User: The target is a nuclear transport factor 2 family protein from Pseudomonadota.

Target sequence: MDSSESSAVSQAIACIDSFTDAFNARDLAGMDACLHFPHIILSGEQLVIWEHGGQLPASFFDDLERNTGWDRTVYLDKHAVLVSPRKVHLFVEYTRNRADGSVITLHKNLWVVTYDANRWGIKQRSY

Starting minibinder sequence: QVSLTAEEAEEEFEEQLLEQFAEILQQAKKNGASEKMIEEVLKIYKKFAKQFRKYIAKRSKKKKQ

Backbone model:
């Protein structure tokens, strides 16, 4: 992997880290700032396209905590599987945890992070 | 930059998917992904391809109605 590609991987990972920090801070606007729009989501057996930010309800994190016991999301691995100077596909593995640190669920996702409009942003999440 | 019809977009998408699967195998090995990780990634891409075809078909059906 050359230095241009190594830089792209580092910046894509930093973008995912910023999204994760916003998620764990329950910061809906901060999460949207890490995305590109249209944003493509494969959610189980459904394809969802967000044309713009503001798609999650204000109650999203309260509902997540109430329904599952969620307190914090912890990433275990971020592995670049396709790399170009302006697009990185990452296989990511994370858990959703309770406040006591116990694991609720394990998630394995594919995220596509792209450089566009003078910034890196998450274009696609498939889980 | 040429505007594509729905049918042309579907054909271009299918071709890009096949190229992506081959590229994923080659690139993932170069980037140190295990065979197990490659299997997981391909499973996700196959699921995405299936759902995207359904999405395109629904949009084309709505336009024809």
């Amino acid at each position: 992997m050359d230095s241009s590609e190594s830089s792209a991987v580092s910046q894509a990972i930093a973008c995912i880290d910023s999204f994760t920090d916003a998620f764990n801070a329950r910061d809906l606007a901060g999460m949207d700032a890490c995305l590109h729009f249209p944003h493509i989501i494969l959610s189980g057996e459904q394809l969802v396209i967000w044309e713009h930010g503001g798609q999650l309800p204000a109650s999203f994190f309260d509902d997540l905590e109430r329904n599952t016991g969620w307190d914090r999301t912890v990433y275990l691995d971020k592995h670049a599987v396709l790399v170009s100077p302006r697009k990185v596909h990452l296989f990511v593995e994370y858990t959703r945890n309770r406040a006591d640190g116990s694991v609720i669920t394990l998630h394995k996702n594919l995220w596509v992070v792209t450089y566009d409009a003078n910034r890196w942003g998450i274009k696609q999440r498939s889980y | 930059q040429v505007s594509l019809t729905a049918e042309e977009a579907e054909e271009e998408f299918e071709e890009q998917l096949l190229e992506q699967f081959a590229e994923i195998l080659q690139q993932a090995k170069k980037n140190g992904a295990s065979e197990k990780m490659i299997e997981e990634v391909l499973k996700i891409y196959k699921k995405f391809a299936k759902q995207f075809r359904k999405y395109i078909a629904k949009r084309s059906k709505k336009k024809k109605q």

All structures and changes in binding here are computed predictions, not measurements.

The first trial makes the binder replacements N31K, K47R, F52Y and K64A. N31 hydrogen-bonds to target H79 and V81, K47 touches target L42, F52 touches target L47, and K64 has no steady partner. True or false: this variant is predicted to bind less tightly than the start.

Model: True. No reliable bound structure emerges, so the responsible replacement is unclear. The start remains the current lead.

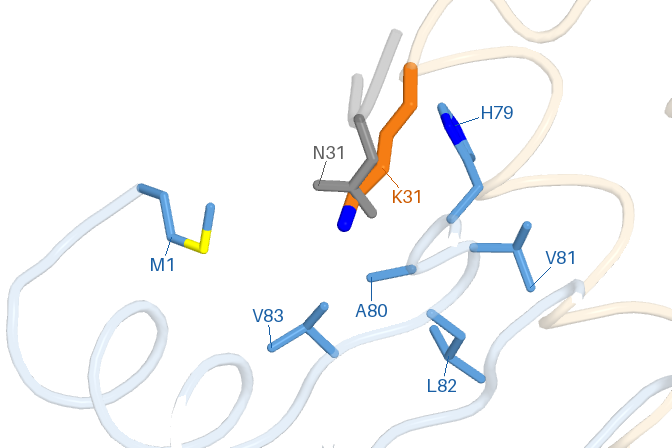
Binder N31K is shown near target H79 and V81, with the old side chain gray, the new one orange and target residues blue. Dashes in these pictures mark polar contacts in a single prediction; the description keeps to bonds found in a majority of the models.

User: Binder I44 rests against target N109, L110 and S126, Y45 meets target L110 and hydrogen-bonds to H89, and K47 touches target L42. Do I44E, Y45L and K47A hurt binding?

Model: Yes, predicted binding suffers greatly, and the binder cannot be placed confidently. Leucine cannot make tyrosine's hydrogen bond, which may contribute.

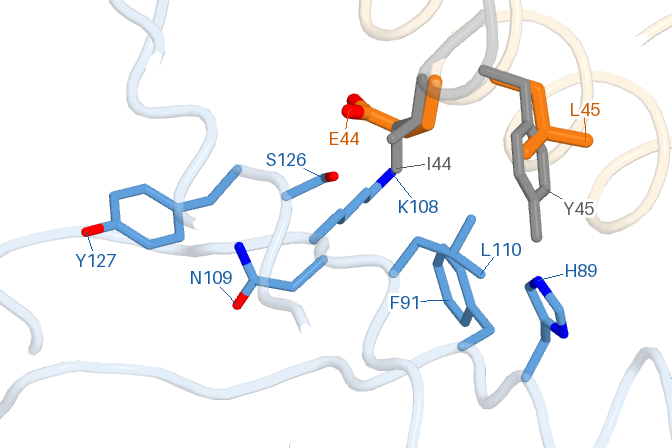
Binder I44E and Y45L are shown with target H89, N109, L110 and S126.

User: Binder A28 shares a backbone hydrogen bond with target V81, Y45 meets target H89 and L110, and F48 covers target I40, L42, L47 and Q124. Are A28N, Y45R and F48H likely to be harmful?

Model: Yes, they are predicted to be harmful. The bound arrangement is uncertain, but more polar side chains probably suit this largely hydrophobic surface poorly.

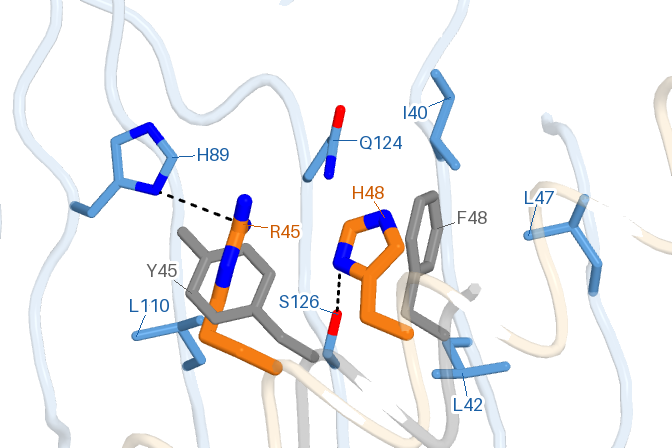
Binder F48H and Y45R are shown with target I40, L42, H89 and L110.

User: Next come N31K, M37F and K63R. Binder N31 hydrogen-bonds to target H79 and V81, M37 lies against target H79 and F91, and K63 has no lasting contact. True or false: modelled binding weakens.

Model: True, by a wide margin, leaving no dependable structure. Both variants containing N31K fare worse, making it a suspect, though neither isolates it.

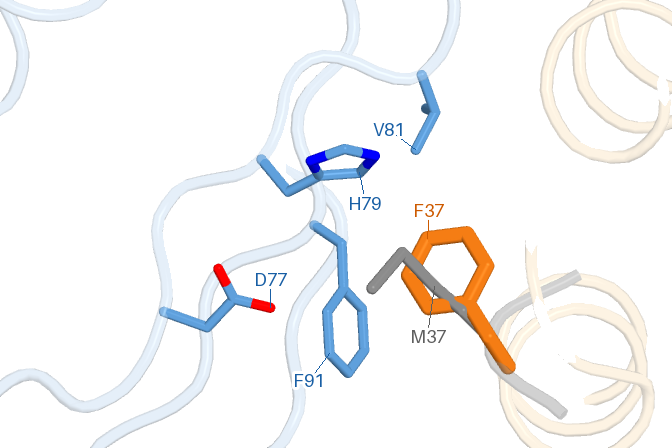
Binder M37F is shown with target H79, V81 and F91.

User: The backbone of binder loop residue A33 hydrogen-bonds to target H79. On helix 2, V41 touches target V81 and F91, Q51 target L42 and E45, and Y55 target L47 and I49. Do A33K, V41I, Q51G and Y55F hurt binding?

Model: Yes, they hurt predicted binding. Without a trustworthy complex, contacts cannot explain why. The start is still the current lead.

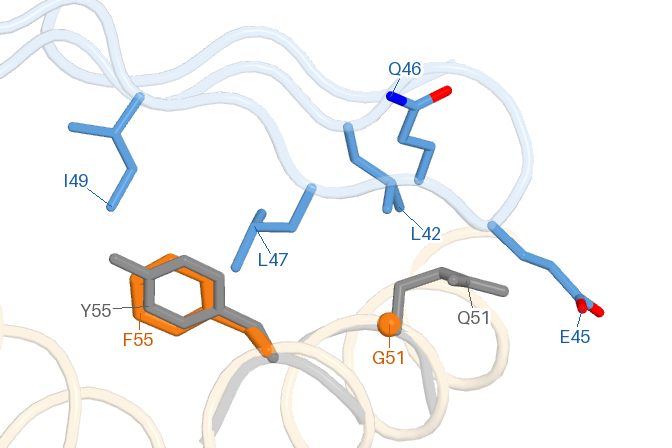
Binder Q51G and Y55F are shown with target L42, E45, L47 and I49.

User: Binder Q20, on helix 1, grazes target H89, while Q51 touches target L42 and hydrogen-bonds to E45. Is Q20D with Q51G likely to be harmful?

Model: No, the pair is predicted to be beneficial, and both enter the current lead. D20 meets target L82 and H89 and forms a salt bridge with K87, while G51 only brushes target E45 and L47. The new charge pairing plausibly outweighs the lost glutamine contacts, though neither replacement is tested alone.

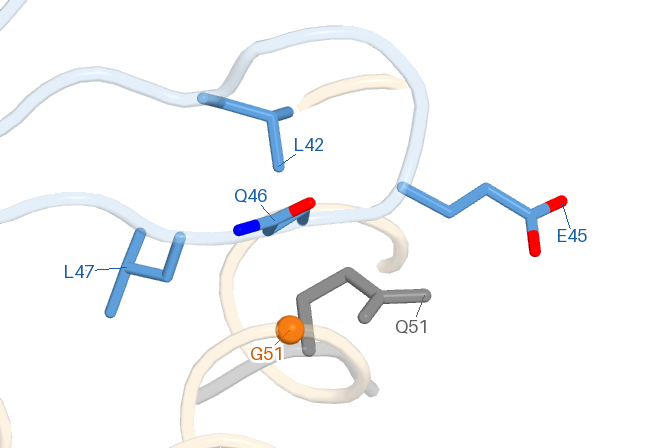
Binder Q51G is shown with target L42, E45 and L47.

User: Binder I24, on helix 1, now leans on target V81. True or false: I24S binds less tightly than the current lead.

Model: False; predicted binding is roughly equal, and I24S is not kept. Serine hydrogen-bonds to the backbone of target V81 and touches L82, perhaps offsetting the lost hydrophobic bulk.

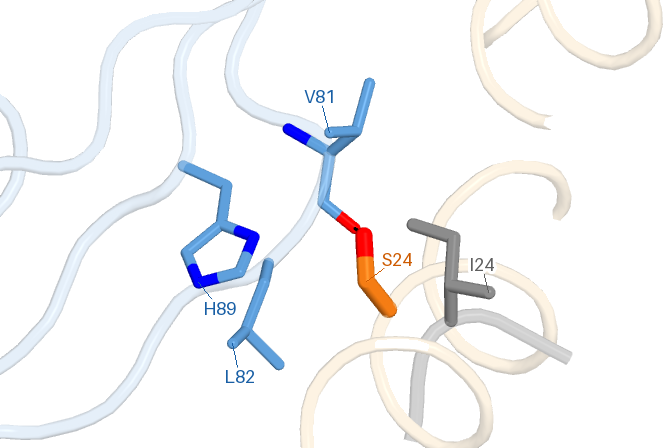
Binder I24S is shown with target V81, L82 and H89.

User: Binder F48, within helix 2, sits against target L42, L47 and S126. Does F48P hurt binding?

Model: Yes, computed binding falls sharply, with no reliable placement. Proline removes the aromatic ring and lacks the backbone NH that a helix needs, so it probably damages both packing and fold.

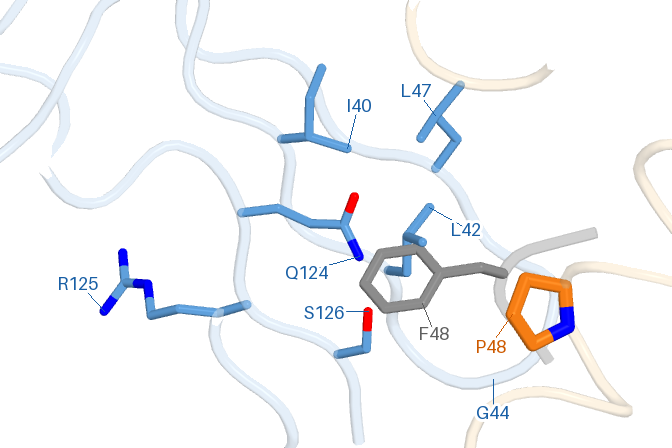
Binder F48P is shown with target L42, L47 and S126.

User: Binder A6, early in helix 1, has no steady partner, and Y55 touches target I49. Is A6L with Y55F likely to be harmful?

Model: No, the pair is predicted to be neutral, so the current lead stays. L6 finds no stable contact and F55 still touches target I49, consistent with little net change.

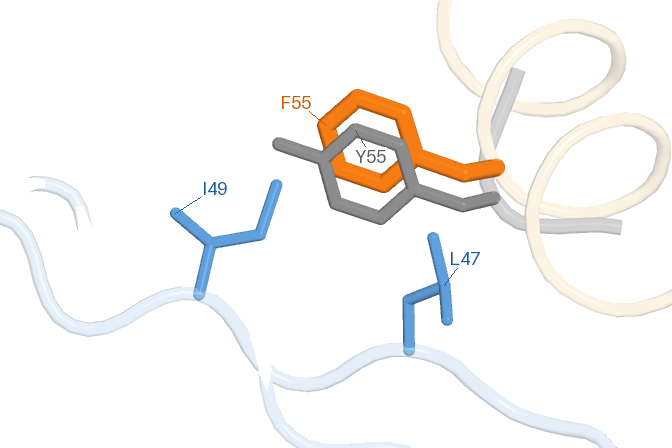
Binder Y55F is shown with target L47 and I49.

User: Binder A33 now only skims target H79 and V81, and K47 lies along target L42. True or false: A33K with K47I weakens predicted binding.

Model: True, severely, and no convincing complex emerges. Lysine may fit the loop poorly, or branched isoleucine may suit the helix less well, but their effects cannot be separated.

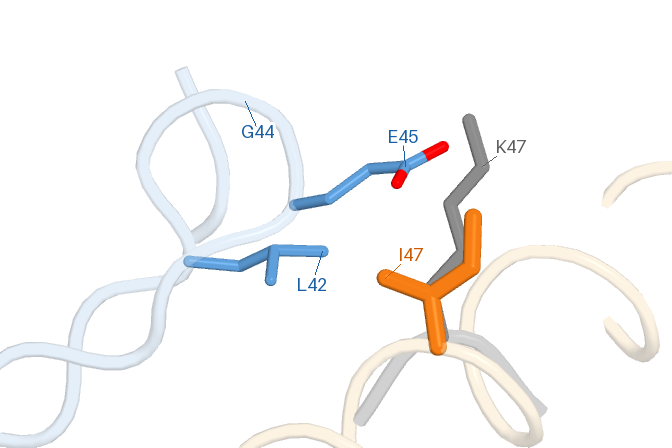
Binder K47I is shown with target L42, G44 and E45.

User: Binder F13 touches target I40, A28 grazes target V81, and I44 contacts target F91, N109 and L110. Do F13Y, A28L and I44E hurt binding?

Model: Yes, modelled binding worsens. Y13 adds a hydrogen bond to target Q124 and L28 settles against target V81, but E44 loses target F91. Elsewhere, binder Q27 and N31 lose hydrogen bonds and F48 leaves target L47, suggesting an unfavorable shift in seating.

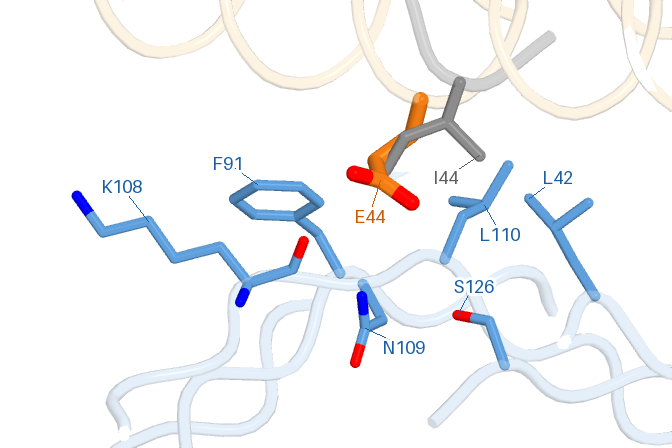
Binder I44E is shown with target F91, N109 and L110.

User: Another trial combines Q1N, I24A, A28L and I44E. Binder Q1 has no regular contact, I24 touches target V81, A28 grazes it, and I44 meets target F91, N109 and L110. Is this likely to be harmful?

Model: No, it is expected to be beneficial, and all four join the current lead. A24 touches target L82, L28 takes over target V81, and E44 keeps isoleucine's partners, although some contacts elsewhere disappear. Since A28L and I44E also appear in the previous trial, context matters: a smaller residue at 24 may make room for L28.

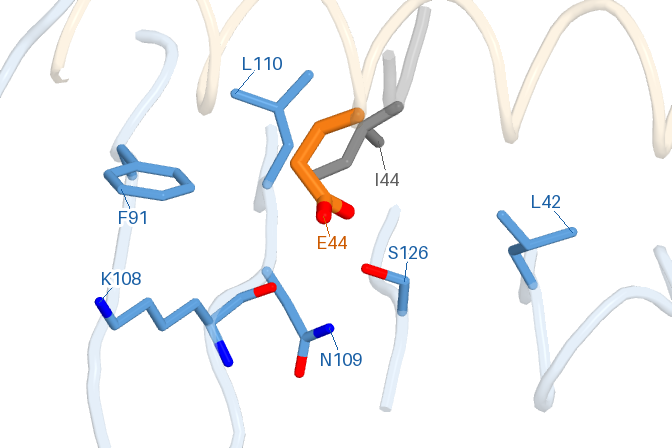
Binder I44E is shown with target F91, N109 and L110.

User: Binder A6 still lacks a steady partner. True or false: A6L alone binds less tightly than the current lead.

Model: False; it is predicted to bind more tightly and is carried forward. L6 now reaches target I49 and E51, probably extending the buried surface beyond alanine's reach.

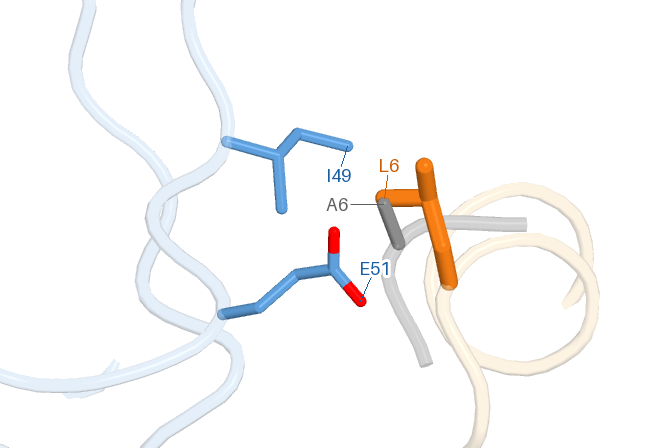
Binder A6L is shown with target I49 and E51.

User: Binder Y55 rests on target L47 and I49. Does Y55F hurt binding?

Model: Yes, it hurts predicted binding, so tyrosine stays. F55 keeps those partners, but binder L6 loses target I49 and E51, and binder A9 loses target P38. The hydroxyl may help position helix 1, which would also explain why L6 makes no steady contact in the earlier pairing with Y55F.

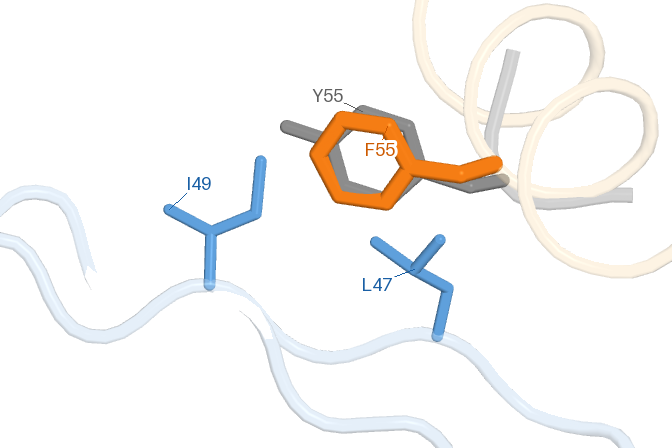
Binder Y55F is shown with target L47 and I49.

User: Binder A9 touches target P38, M37 meets target H79 and F91, and K47 now just brushes target L42. Are A9L, M37F and K47R likely to be harmful?

Model: No, the prediction is favorable, and all three enter the current lead. L9 adds target I40, F37 adds target V81, and R47 lies against target L42 while hydrogen-bonding to the backbones of G44 and Y127. Binder E44 also gains hydrogen bonds to target S126 and the L110 backbone. Fuller packing and new polar bonds probably help together. Earlier setbacks involving M37F and K47R may reflect their accompanying replacements or the different background.

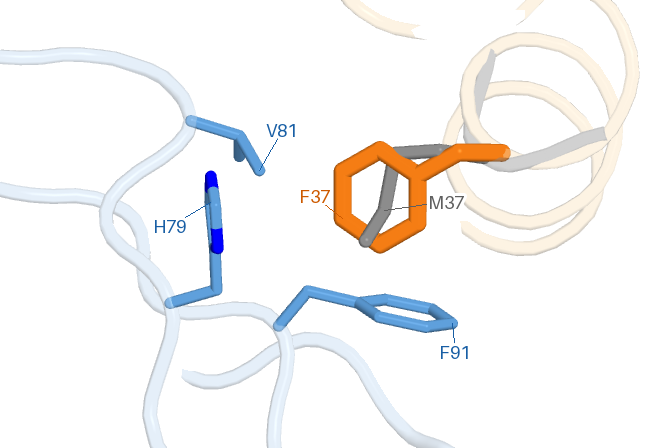
Binder M37F is shown with target H79, V81 and F91.

User: Binder F13 contacts target I40 and Q124. True or false: F13Y binds less tightly than the current lead.

Model: False; computed binding is about equal, so F13 stays. Tyrosine keeps both partners and hydrogen-bonds to target Q124, while binder F48 loses target R125. Gain and loss may cancel.

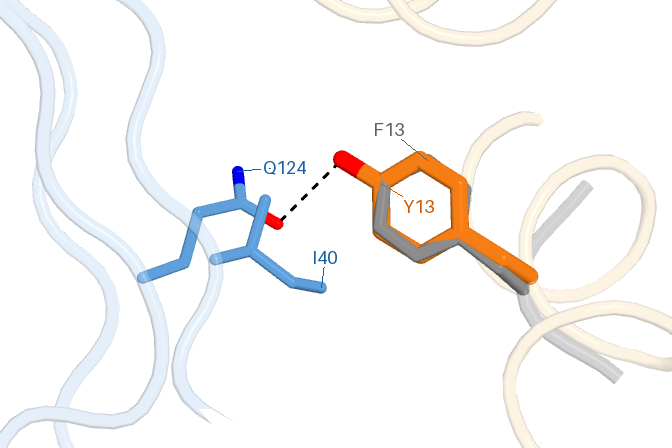
Binder F13Y is shown with target I40 and Q124.

User: Which design is best overall?

Model: The current lead, carrying Q1N, A6L, A9L, Q20D, I24A, A28L, M37F, I44E, K47R and Q51G. It is predicted to bind far better than the start, with a confidently modelled interface.

Final sequence: NVSLTLEELEEEFEEQLLEDFAEALQQLKKNGASEKFIEEVLKEYKRFAKGFRKYIAKRSKKKKQ

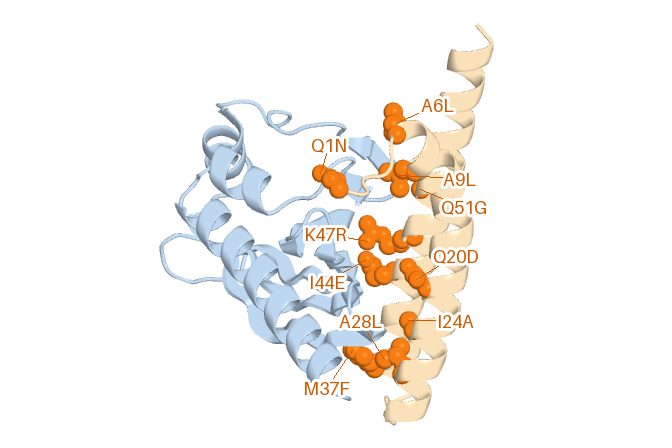
The whole final complex is shown with the target pale blue, the binder pale orange and side chains that differ from the start as orange spheres.

User: What does this target want from a binder?

Model: The predictions favor hydrophobic coverage of its strands: binder L6 on target I49, L9 and F13 on target I40, and L28, F37 and V41 around target V81 and F91. They also favor aromatic residues on helix 2, with binder Y45 at target H89, F48 at target L42 and L110, and Y55 at target L47 and I49.

Favored polar residues have specific partners. Acidic binder D20 and E40 pair with target K87 and K108, while binder E44 and R47 hydrogen-bond to the target's backbone. Many of these preferences rest on grouped replacements or modelled contacts alone.

The predictions argue against proline at binder position 48 and against removing the Y55 hydroxyl. More tentatively, they disfavor lysine at binder positions 31 and 33, isoleucine at 47, and replacing Y45.